The target was protein pleiotropic regulatory locus 1 like, from Pentapetalae.

Target sequence: MATLTHHKKSVRALAQHPSENCFASASADNIKKFNLPKGEFLHNMLSQQKTIINAMAVNEEGVMVTGGDNGSLWFWDWKSGHNFQQAQTIVQPGSLDSEAGIYAISYDVTGSRLITCEADKTIKMWKEDEMATPETHPVHFKPPKDIRRF

Starting minibinder sequence: QPFRMKQIGPESDETFIRDLIRLIRRLIRRIREAKKDGKLSKKERRRRIRRLRRRLKRIIRVLRKQIKQYLKRKRQ

The two are predicted to dock like this:
Amino acid sequence: MATLTHHKKSVRALAQHPSENCFASASADNIKKFNLPKGEFLHNMLSQQKTIINAMAVNEEGVMVTGGDNGSLWFWDWKSGHNFQQAQTIVQPGSLDSEAGIYAISYDVTGSRLITCEADKTIKMWKEDEMATPETHPVHFKPPKDIRRF
Amino acid sequence: QPFRMKQIGPESDETFIRDLIRLIRRLIRRIREAKKDGKLSKKERRRRIRRLRRRLKRIIRVLRKQIKQYLKRKRQ
């Protein structure tokens, strides 16, 4: 049995990488990565999210997401530890700001869609932003007649 | 130009199928790029290509199921 004692504050969030044998854990002050099966510390990512992190997930693209007790969603590059997007959920009308927290996060099977479960009793869905090509693709959709060629 | 996420509402089957096809095309492109990448060792290149092919196979299975369900609903 091994016990890892690297964090200085309570550890509330965990994410396993879907294709590499490693995981990340989060306390309020930083995110740490470890290998498996040995559990050796790999490196730190200092969290500047300034909230308790309740939920984490990583997809096969290496996009890590962290969900905060304050409703923040931060997106990180797994390899570099770079934070490249900071989003904030909106509490549903009639809810208090203290009900903003994110408690669970999951990527879907494609890794391009995300689900968040939130303190205000909502579930939100998110997907990859295709801003680079919104004008270049036809709007009309026709399903392929012979899918086996894919 | 990092991968960015946005909140969405309900989406049609057609939108999801289209997104899957785009993902498949992106994975095929990445496999071609990895085969030509001279900066990786031969071992690293083979490992990356295997991972991409496994993911591609999984996404193709998801797409096949979605199209089957879509065509079933259209029949009704």

All structures and effects on binding were predicted by computer rather than measured.

## Mutant 1: position 18

The starting design, the initial reference, was given lysine in place of Arg18, a residue of its first helix with no lasting target contact. The predicted outcome for binding was essentially no change. Lysine also stayed clear of the target, and arginine was retained.

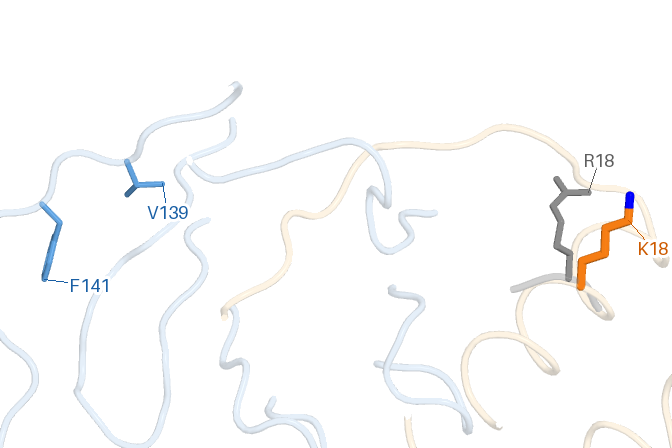
Lysine (orange) in place of Arg18 (gray), with target Val139 and Phe141 (blue). Throughout, dashed lines are the polar contacts of just the one model drawn; the text follows the consensus of the predictions, so the two can differ.

## Mutant 2: position 4

The binder's short strand received lysine in place of Arg4, which lay against target Gln85 and shared a backbone hydrogen bond with target Asp129. In modelled binding, the mutant was improved, and it became the reference. Lysine kept both contacts, while binder Lys6 gained a salt bridge to target Asp129, so the benefit may have been indirect.

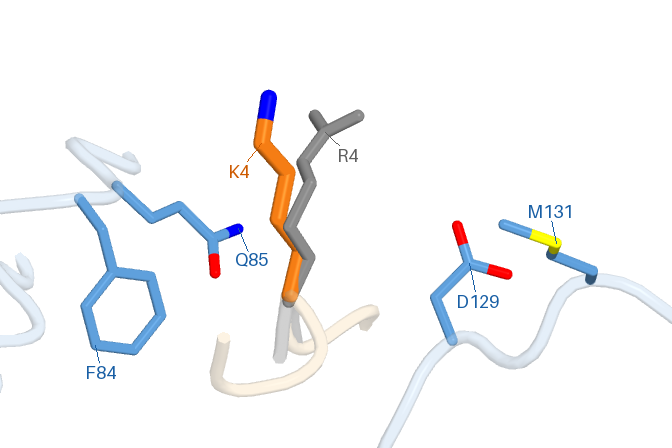
Lysine in place of Arg4, with target Gln85 and Asp129.

## Mutant 3: positions 3, 5, 58 and 59

This mutant carried proline in place of Phe3, tryptophan in place of Met5, methionine in place of Arg58 and valine in place of Ile59. Phe3 had touched target Glu128 and Glu130, and Met5 target Phe75, Arg113 and Trp126 through Glu128. Arg58 had paired with target Glu60, and Ile59 had rested on target Thr110. The computed interface was plausibly more stable, and all four replacements entered the reference.

Trp5 kept a backbone hydrogen bond to target Gln85 and, although it left target Arg113, additionally reached target Val63, Tyr107, Ser112 and Leu114. Its broad ring probably filled this largely hydrophobic pocket better. Met58 met target Val109 and Thr110, Pro3 kept target Glu128, and Val59 made no consistent contact. This mutant alone could not apportion the credit.

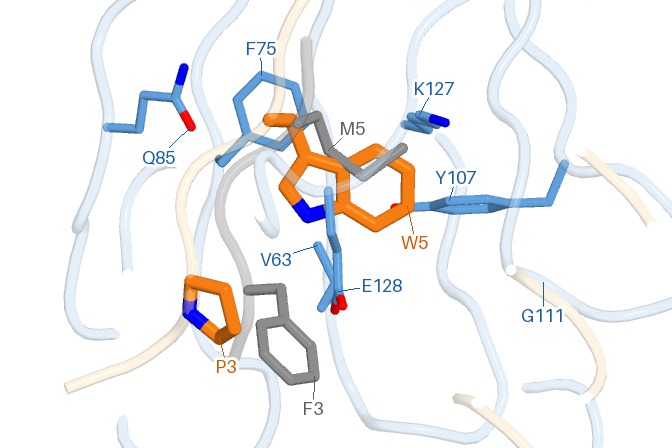
Tryptophan in place of Met5 and proline in place of Phe3, with target Val63, Phe75, Tyr107 and Glu128.

## Mutant 4: positions 22, 23, 26 and 71

Next came tyrosine in place of Arg22, valine in place of Leu23, glutamate in place of Arg26 and isoleucine in place of Leu71. The arginines had formed salt bridges with target Glu61, Glu128 and Glu130. Leu23 had grazed the target, and Leu71 had touched target Pro144 and Ile147. The binder was now predicted to bind far less readily.

Tyr22 lay against target Met131, Ala132 and His137, while Glu26 found no partner. Losing positive charge beside an acidic surface was a likely cause, though not an isolated one.

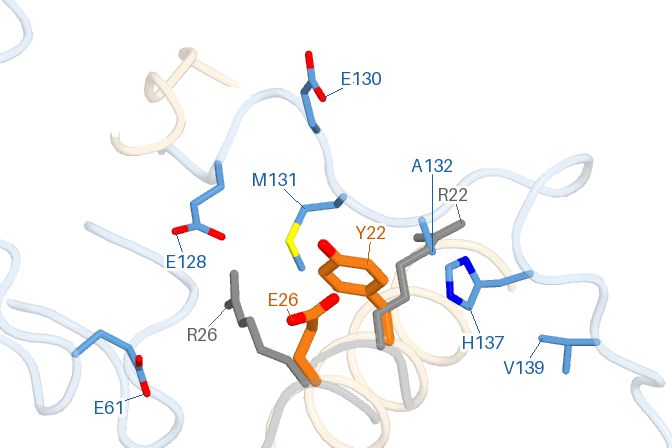
Tyrosine in place of Arg22 and glutamate in place of Arg26, with target Glu61, Glu128 and Glu130.

## Mutant 5: position 75

The binder received histidine in place of Arg75, which only brushed target Lys145. The expected result was little change in binding, and the reference stood. Histidine held no contact, suggesting that this position contributed little.

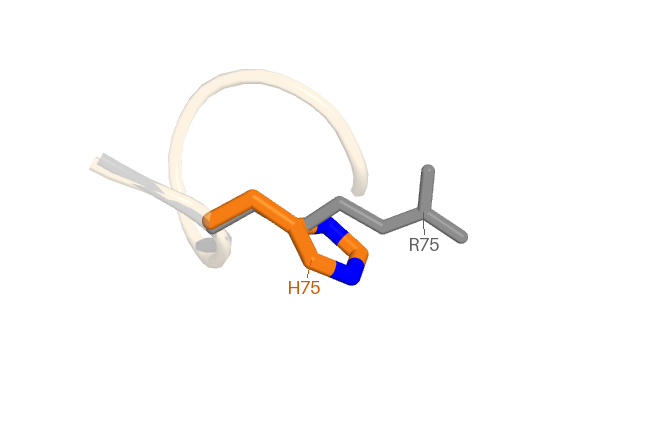
Histidine in place of Arg75, with the old binder laid onto the new pose and no target residue close enough to draw.

## Mutant 6: position 8

Aspartate was put in place of Ile8, a loop residue that lay against target Met125, Trp126 and Lys127 and bonded to the Met125 backbone. Predicted binding was severely impaired. Aspartate kept these contacts and even added a salt bridge to target Arg113, so lost contacts were not the explanation. Stripping water from a carboxylate may have cost more than the bridge repaid.

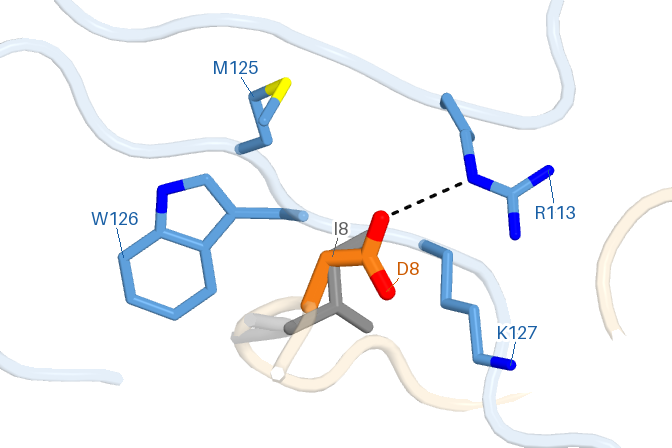
Aspartate in place of Ile8, with target Arg113, Met125, Trp126 and Lys127.

## Mutant 7: positions 5, 8, 18 and 19

This mutant combined glutamine in place of Trp5, asparagine in place of Ile8, tyrosine in place of Arg18 and glutamate in place of Asp19. Trp5 and Ile8 had both touched target Trp126, Arg18 had come to rest on target Val139, and Asp19 had paired with target Arg113 and Lys127. The modelled interface was plausibly far less stable. No reliable binding arrangement emerged, perhaps partly because two hydrophobic anchors had become polar.

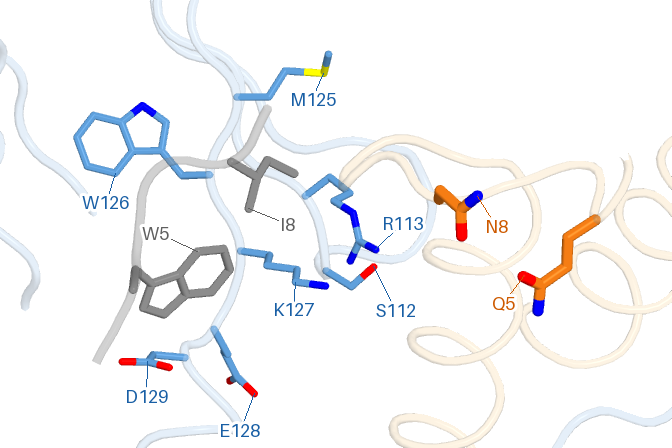
Glutamine in place of Trp5 and asparagine in place of Ile8, laid onto the reference pose, with target Met125 through Asp129.

## Mutant 8: position 19

Tyrosine was tried in place of Asp19, which bridged target Arg113 and Lys127 but sat near the like charge of target Glu130. The binder was expected to bind much less readily. It could not be placed with confidence, suggesting that a bulky neutral ring was a poor substitute for a compact acid.

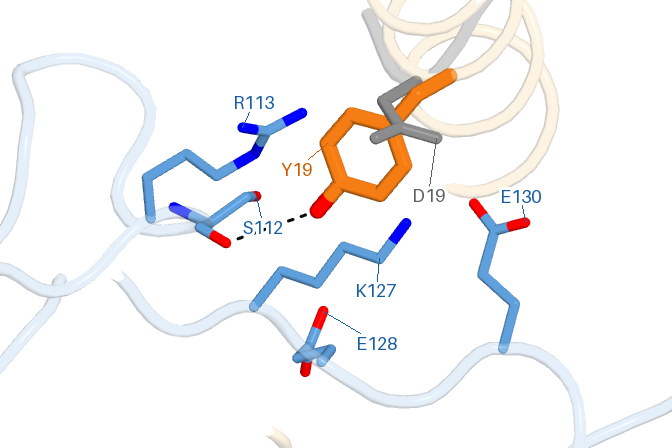
Tyrosine in place of Asp19, with target Arg113, Lys127 and Glu130.

## Mutant 9: position 4

Arginine returned in place of Lys4, which contacted target Gln85 and Asp129. The computed outcome for binding was a decline. Arginine made the same contacts, but binder Ile8 slipped from target Trp126, among other shifts. The preference for lysine agreed with mutant 2, although its cause remained unclear.

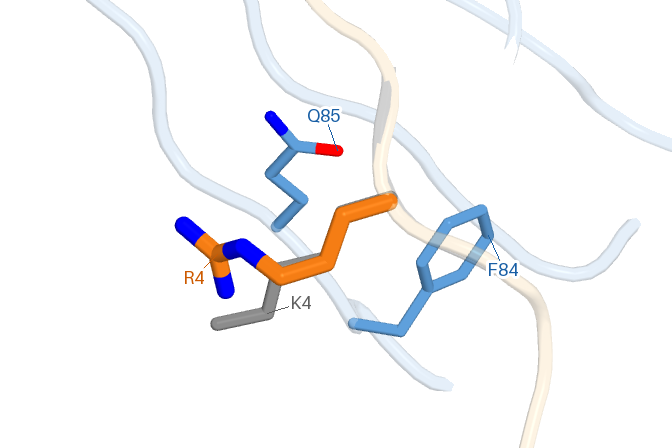
Arginine in place of Lys4, with target Phe84 and Gln85.

## Mutant 10: position 18

The first helix received tryptophan in place of Arg18, which leaned on target Val139. In predicted binding, the mutant was impaired. The ring met target His137 and Pro138 instead, and binder Ile21 lost target Val139. Since lysine had been tolerated earlier, a flexible, positive side chain possibly suited this position better.

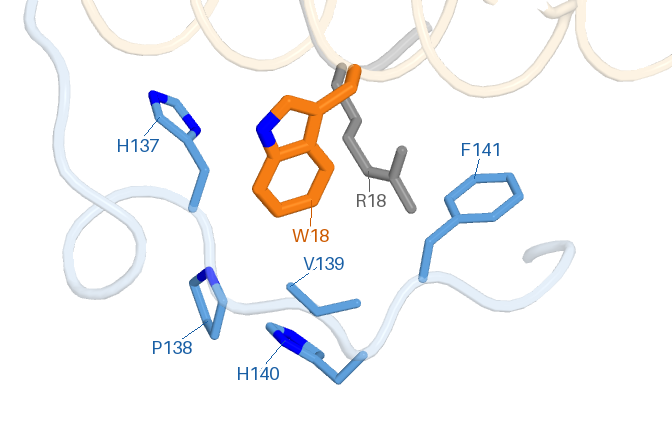
Tryptophan in place of Arg18, with target His137 through Phe141.

## Mutant 11: positions 6, 14, 17 and 64

The replacements were glutamate in place of Lys6, valine in place of Glu14, phenylalanine in place of Ile17 and isoleucine in place of Arg64. Lys6 had contacted target Lys127 and Asp129. Ile17 and, faintly, Glu14 had touched target Phe141, while Arg64 had no regular partner. The predicted interface was plausibly much less stable.

Glu6 kept the backbone bond to target Lys127 but brought negative charge beside target Asp129, and the other new residues made no lasting contact. Repulsion and lost packing may both have contributed.

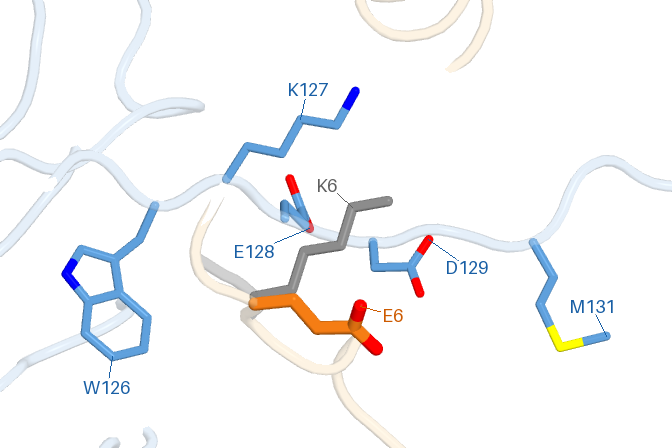
Glutamate in place of Lys6, with target Lys127 and Asp129.

## Mutant 12: positions 5, 26, 62 and 70

This mutant had proline in place of Trp5, isoleucine in place of Arg26, isoleucine in place of Val62 and arginine in place of Tyr70. Trp5 had filled its pocket, and Arg26 had paired with target Glu61 and Glu128. Val62 had touched target Thr110, and Tyr70 target Phe141 and Pro143. The binder was modelled as binding far less readily.

It adopted a different pose, with Pro5 and Arg70 disengaged. Proline lacks an amide hydrogen and may have disrupted the strand, although its effect was not isolated.

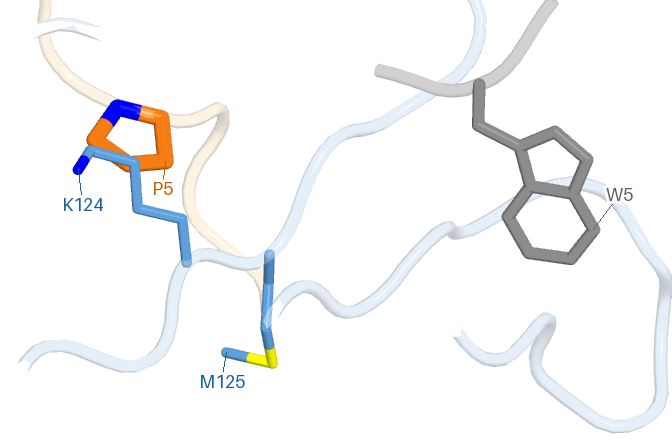
Proline in place of Trp5, with the old binder laid onto the new pose, beside target Lys124 and Met125.

## Mutant 13: position 5

Methionine was restored in place of Trp5, which spanned the pocket around target Phe75 and Trp126. The outcome was a decline in predicted binding. Methionine failed to reach target Val63, Tyr107, Ser112 and Leu114. This single reversal indicated that tryptophan had contributed to the gain in mutant 3.

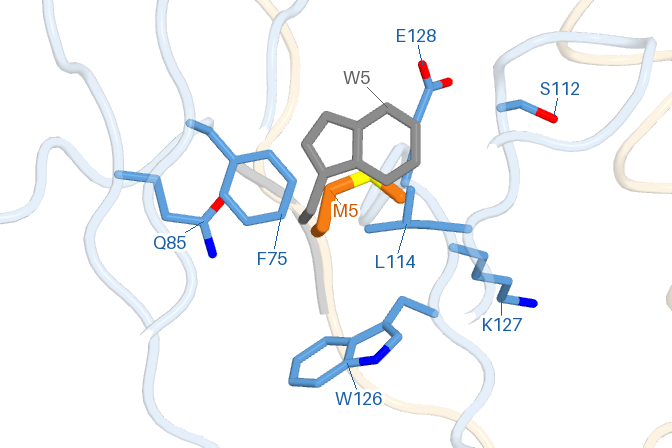
Methionine in place of Trp5, with target Phe75, Leu114 and Trp126.

## Mutant 14: positions 18, 25, 51 and 67

The helices received glutamate in place of Arg18, tyrosine in place of Arg25, proline in place of Arg51 and valine in place of Ile67. Arg18 and, lightly, Arg25 had touched target Val139. Arg51 had paired with target Glu60, and Ile67 had met target Phe141, Pro144 and Phe150. In computed binding, the mutant was impaired.

Val67 kept its partners, and Glu18 and Tyr25 lay against target Val139. Pro51 lost the salt bridge and may have strained the second helix, but no single replacement could be blamed.

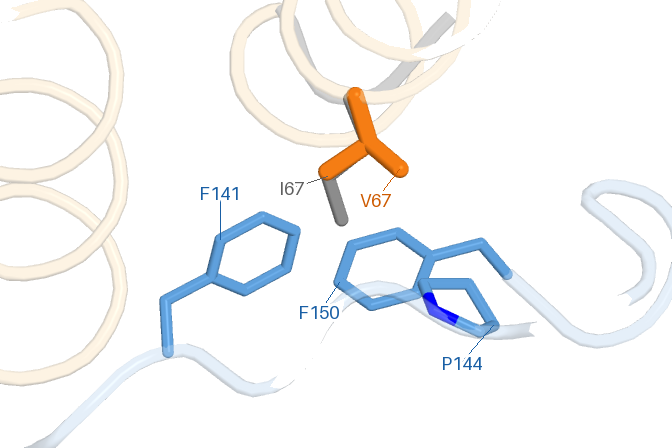
Valine in place of Ile67, with target Phe141, Pro144 and Phe150.

## Mutant 15: position 58

Isoleucine was put in place of Met58, which covered target Val109 and Thr110. The modelled interface was plausibly as stable as before, and methionine stayed. Isoleucine kept target Val109, which apparently sufficed. Binder Asp19 and Leu20 lost packing here as in several poorer mutants, so those losses alone were unlikely to explain the declines.

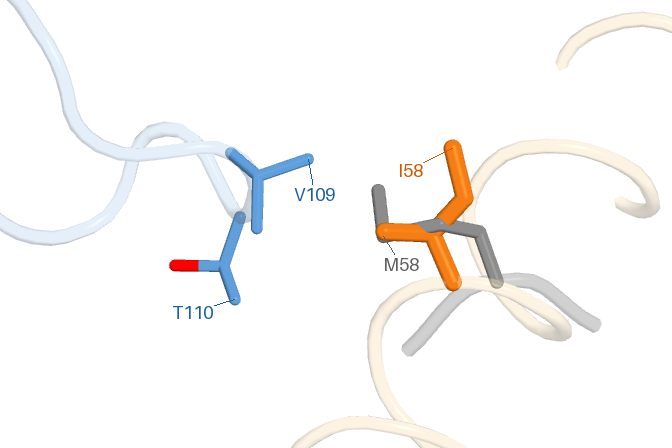
Isoleucine in place of Met58, with target Val109 and Thr110.

## Mutant 16: position 25

This mutant carried isoleucine in place of Arg25, which skimmed target Val139. It was predicted to bind about as before, and the reference was kept. Isoleucine made the same marginal contact, probably too slight for added hydrophobicity to matter.

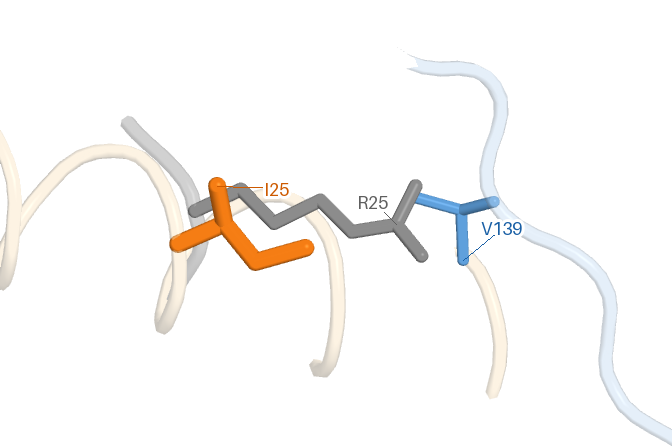
Isoleucine in place of Arg25, with target Val139.

## Mutant 17: position 5

The strand received isoleucine in place of Trp5, the occupant of the pocket beside target Phe75. The expected outcome for binding was a steep decline. Isoleucine kept the backbone bond to target Gln85 but missed the same pocket residues as methionine. Its shorter, branched side chain presumably adapted to the cavity even less well.

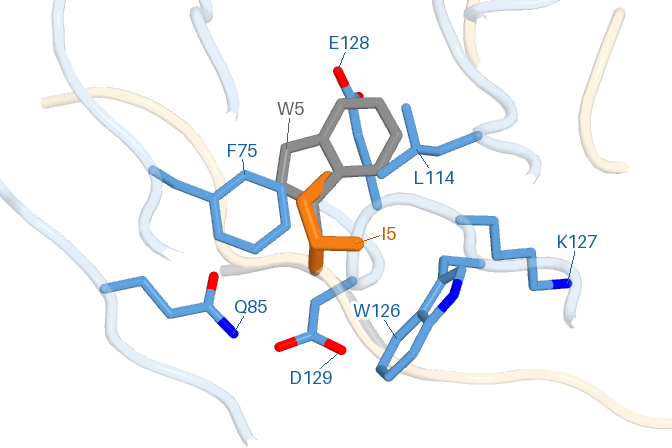
Isoleucine in place of Trp5, with target Phe75, Gln85, Leu114 and Trp126.

## Mutant 18: position 55

Histidine was tried in place of Arg55, which touched target Glu60, paired with target Glu61 and hydrogen-bonded to the backbone of target Thr110. Predicted binding was improved, and the mutant became the reference. Histidine kept the Glu60 contact and the hydrogen bond, while binder Arg51 settled against target Glu20. The compact ring may have fitted better, but with a salt bridge lost, the contacts did not clearly explain the gain.

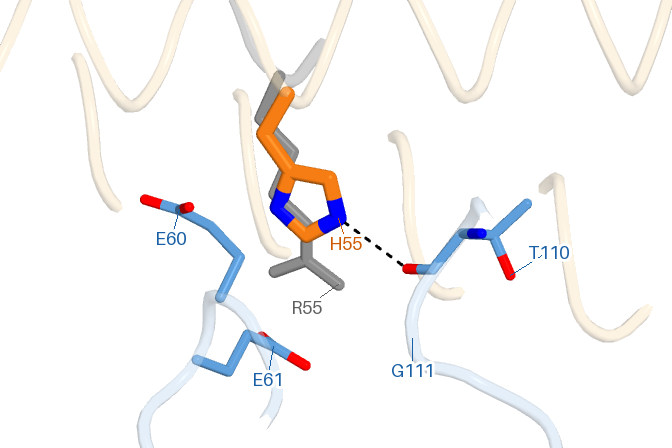
Histidine in place of Arg55, with target Glu60, Glu61 and Thr110.

## Mutant 19: positions 5, 19, 26 and 62

This mutant combined histidine in place of Trp5, tryptophan in place of Asp19, and tyrosine in place of both Arg26 and Val62. Trp5 had occupied the pocket, Asp19 and Arg26 had supplied salt bridges, and Val62 had touched target Thr110. The computed interface was plausibly far less stable. No dependable pose was found, possibly reflecting poorer pocket filling together with lost charge pairing.

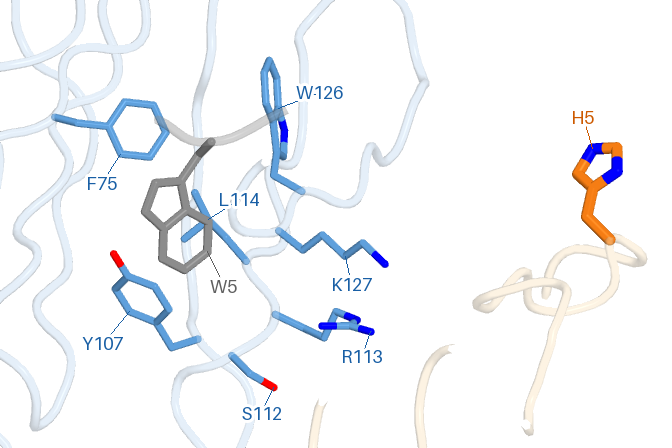
Histidine in place of Trp5, laid onto the reference pose, with target Phe75, Tyr107 and Trp126.

## What the predictions favored

The best design was mutant 18, predicted to bind far better than the start through a confidently modelled interface. It carried forward Pro3, Lys4, Trp5, His55, Met58 and Val59.

Final sequence: QPPKWKQIGPESDETFIRDLIRLIRRLIRRIREAKKDGKLSKKERRRRIRRLRRHLKMVIRVLRKQIKQYLKRKRQ

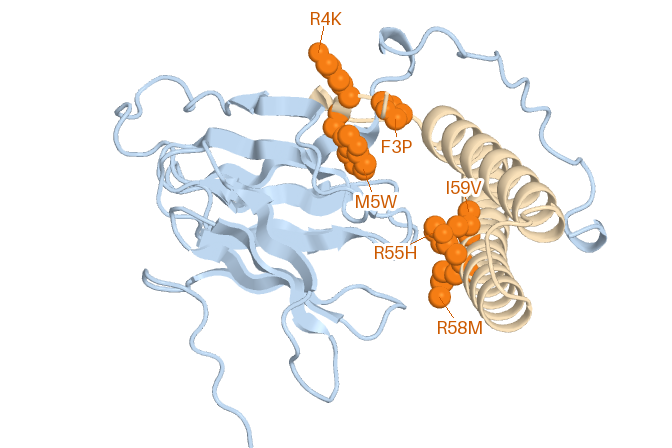
The final complex, with the target pale blue, the binder pale orange and side chains that differ from the start as orange spheres.

The predictions favored a binder strand and adjoining loop hydrogen-bonded along target Met125 to Asp129, with two hydrophobic anchors: a large aromatic, tryptophan, at position 5 and isoleucine at position 8. Lysine was preferred to arginine at position 4, and binder Lys6 complemented target Asp129.

In the helices, they favored matched charges, with binder Asp19 facing target Arg113 and Lys127 and, on less direct evidence, binder Arg22 and Arg26 facing the target's glutamates. Histidine suited position 55, and either methionine or isoleucine served at position 58 against target Val109. Positions 25 and 75 tolerated the replacements tried.

The changes to avoid were a smaller side chain at position 5, an acid at position 8 and a bulky aromatic at position 18 or 19. The combined mutants also cautioned against acids facing acids, and against proline within the strand or a helix.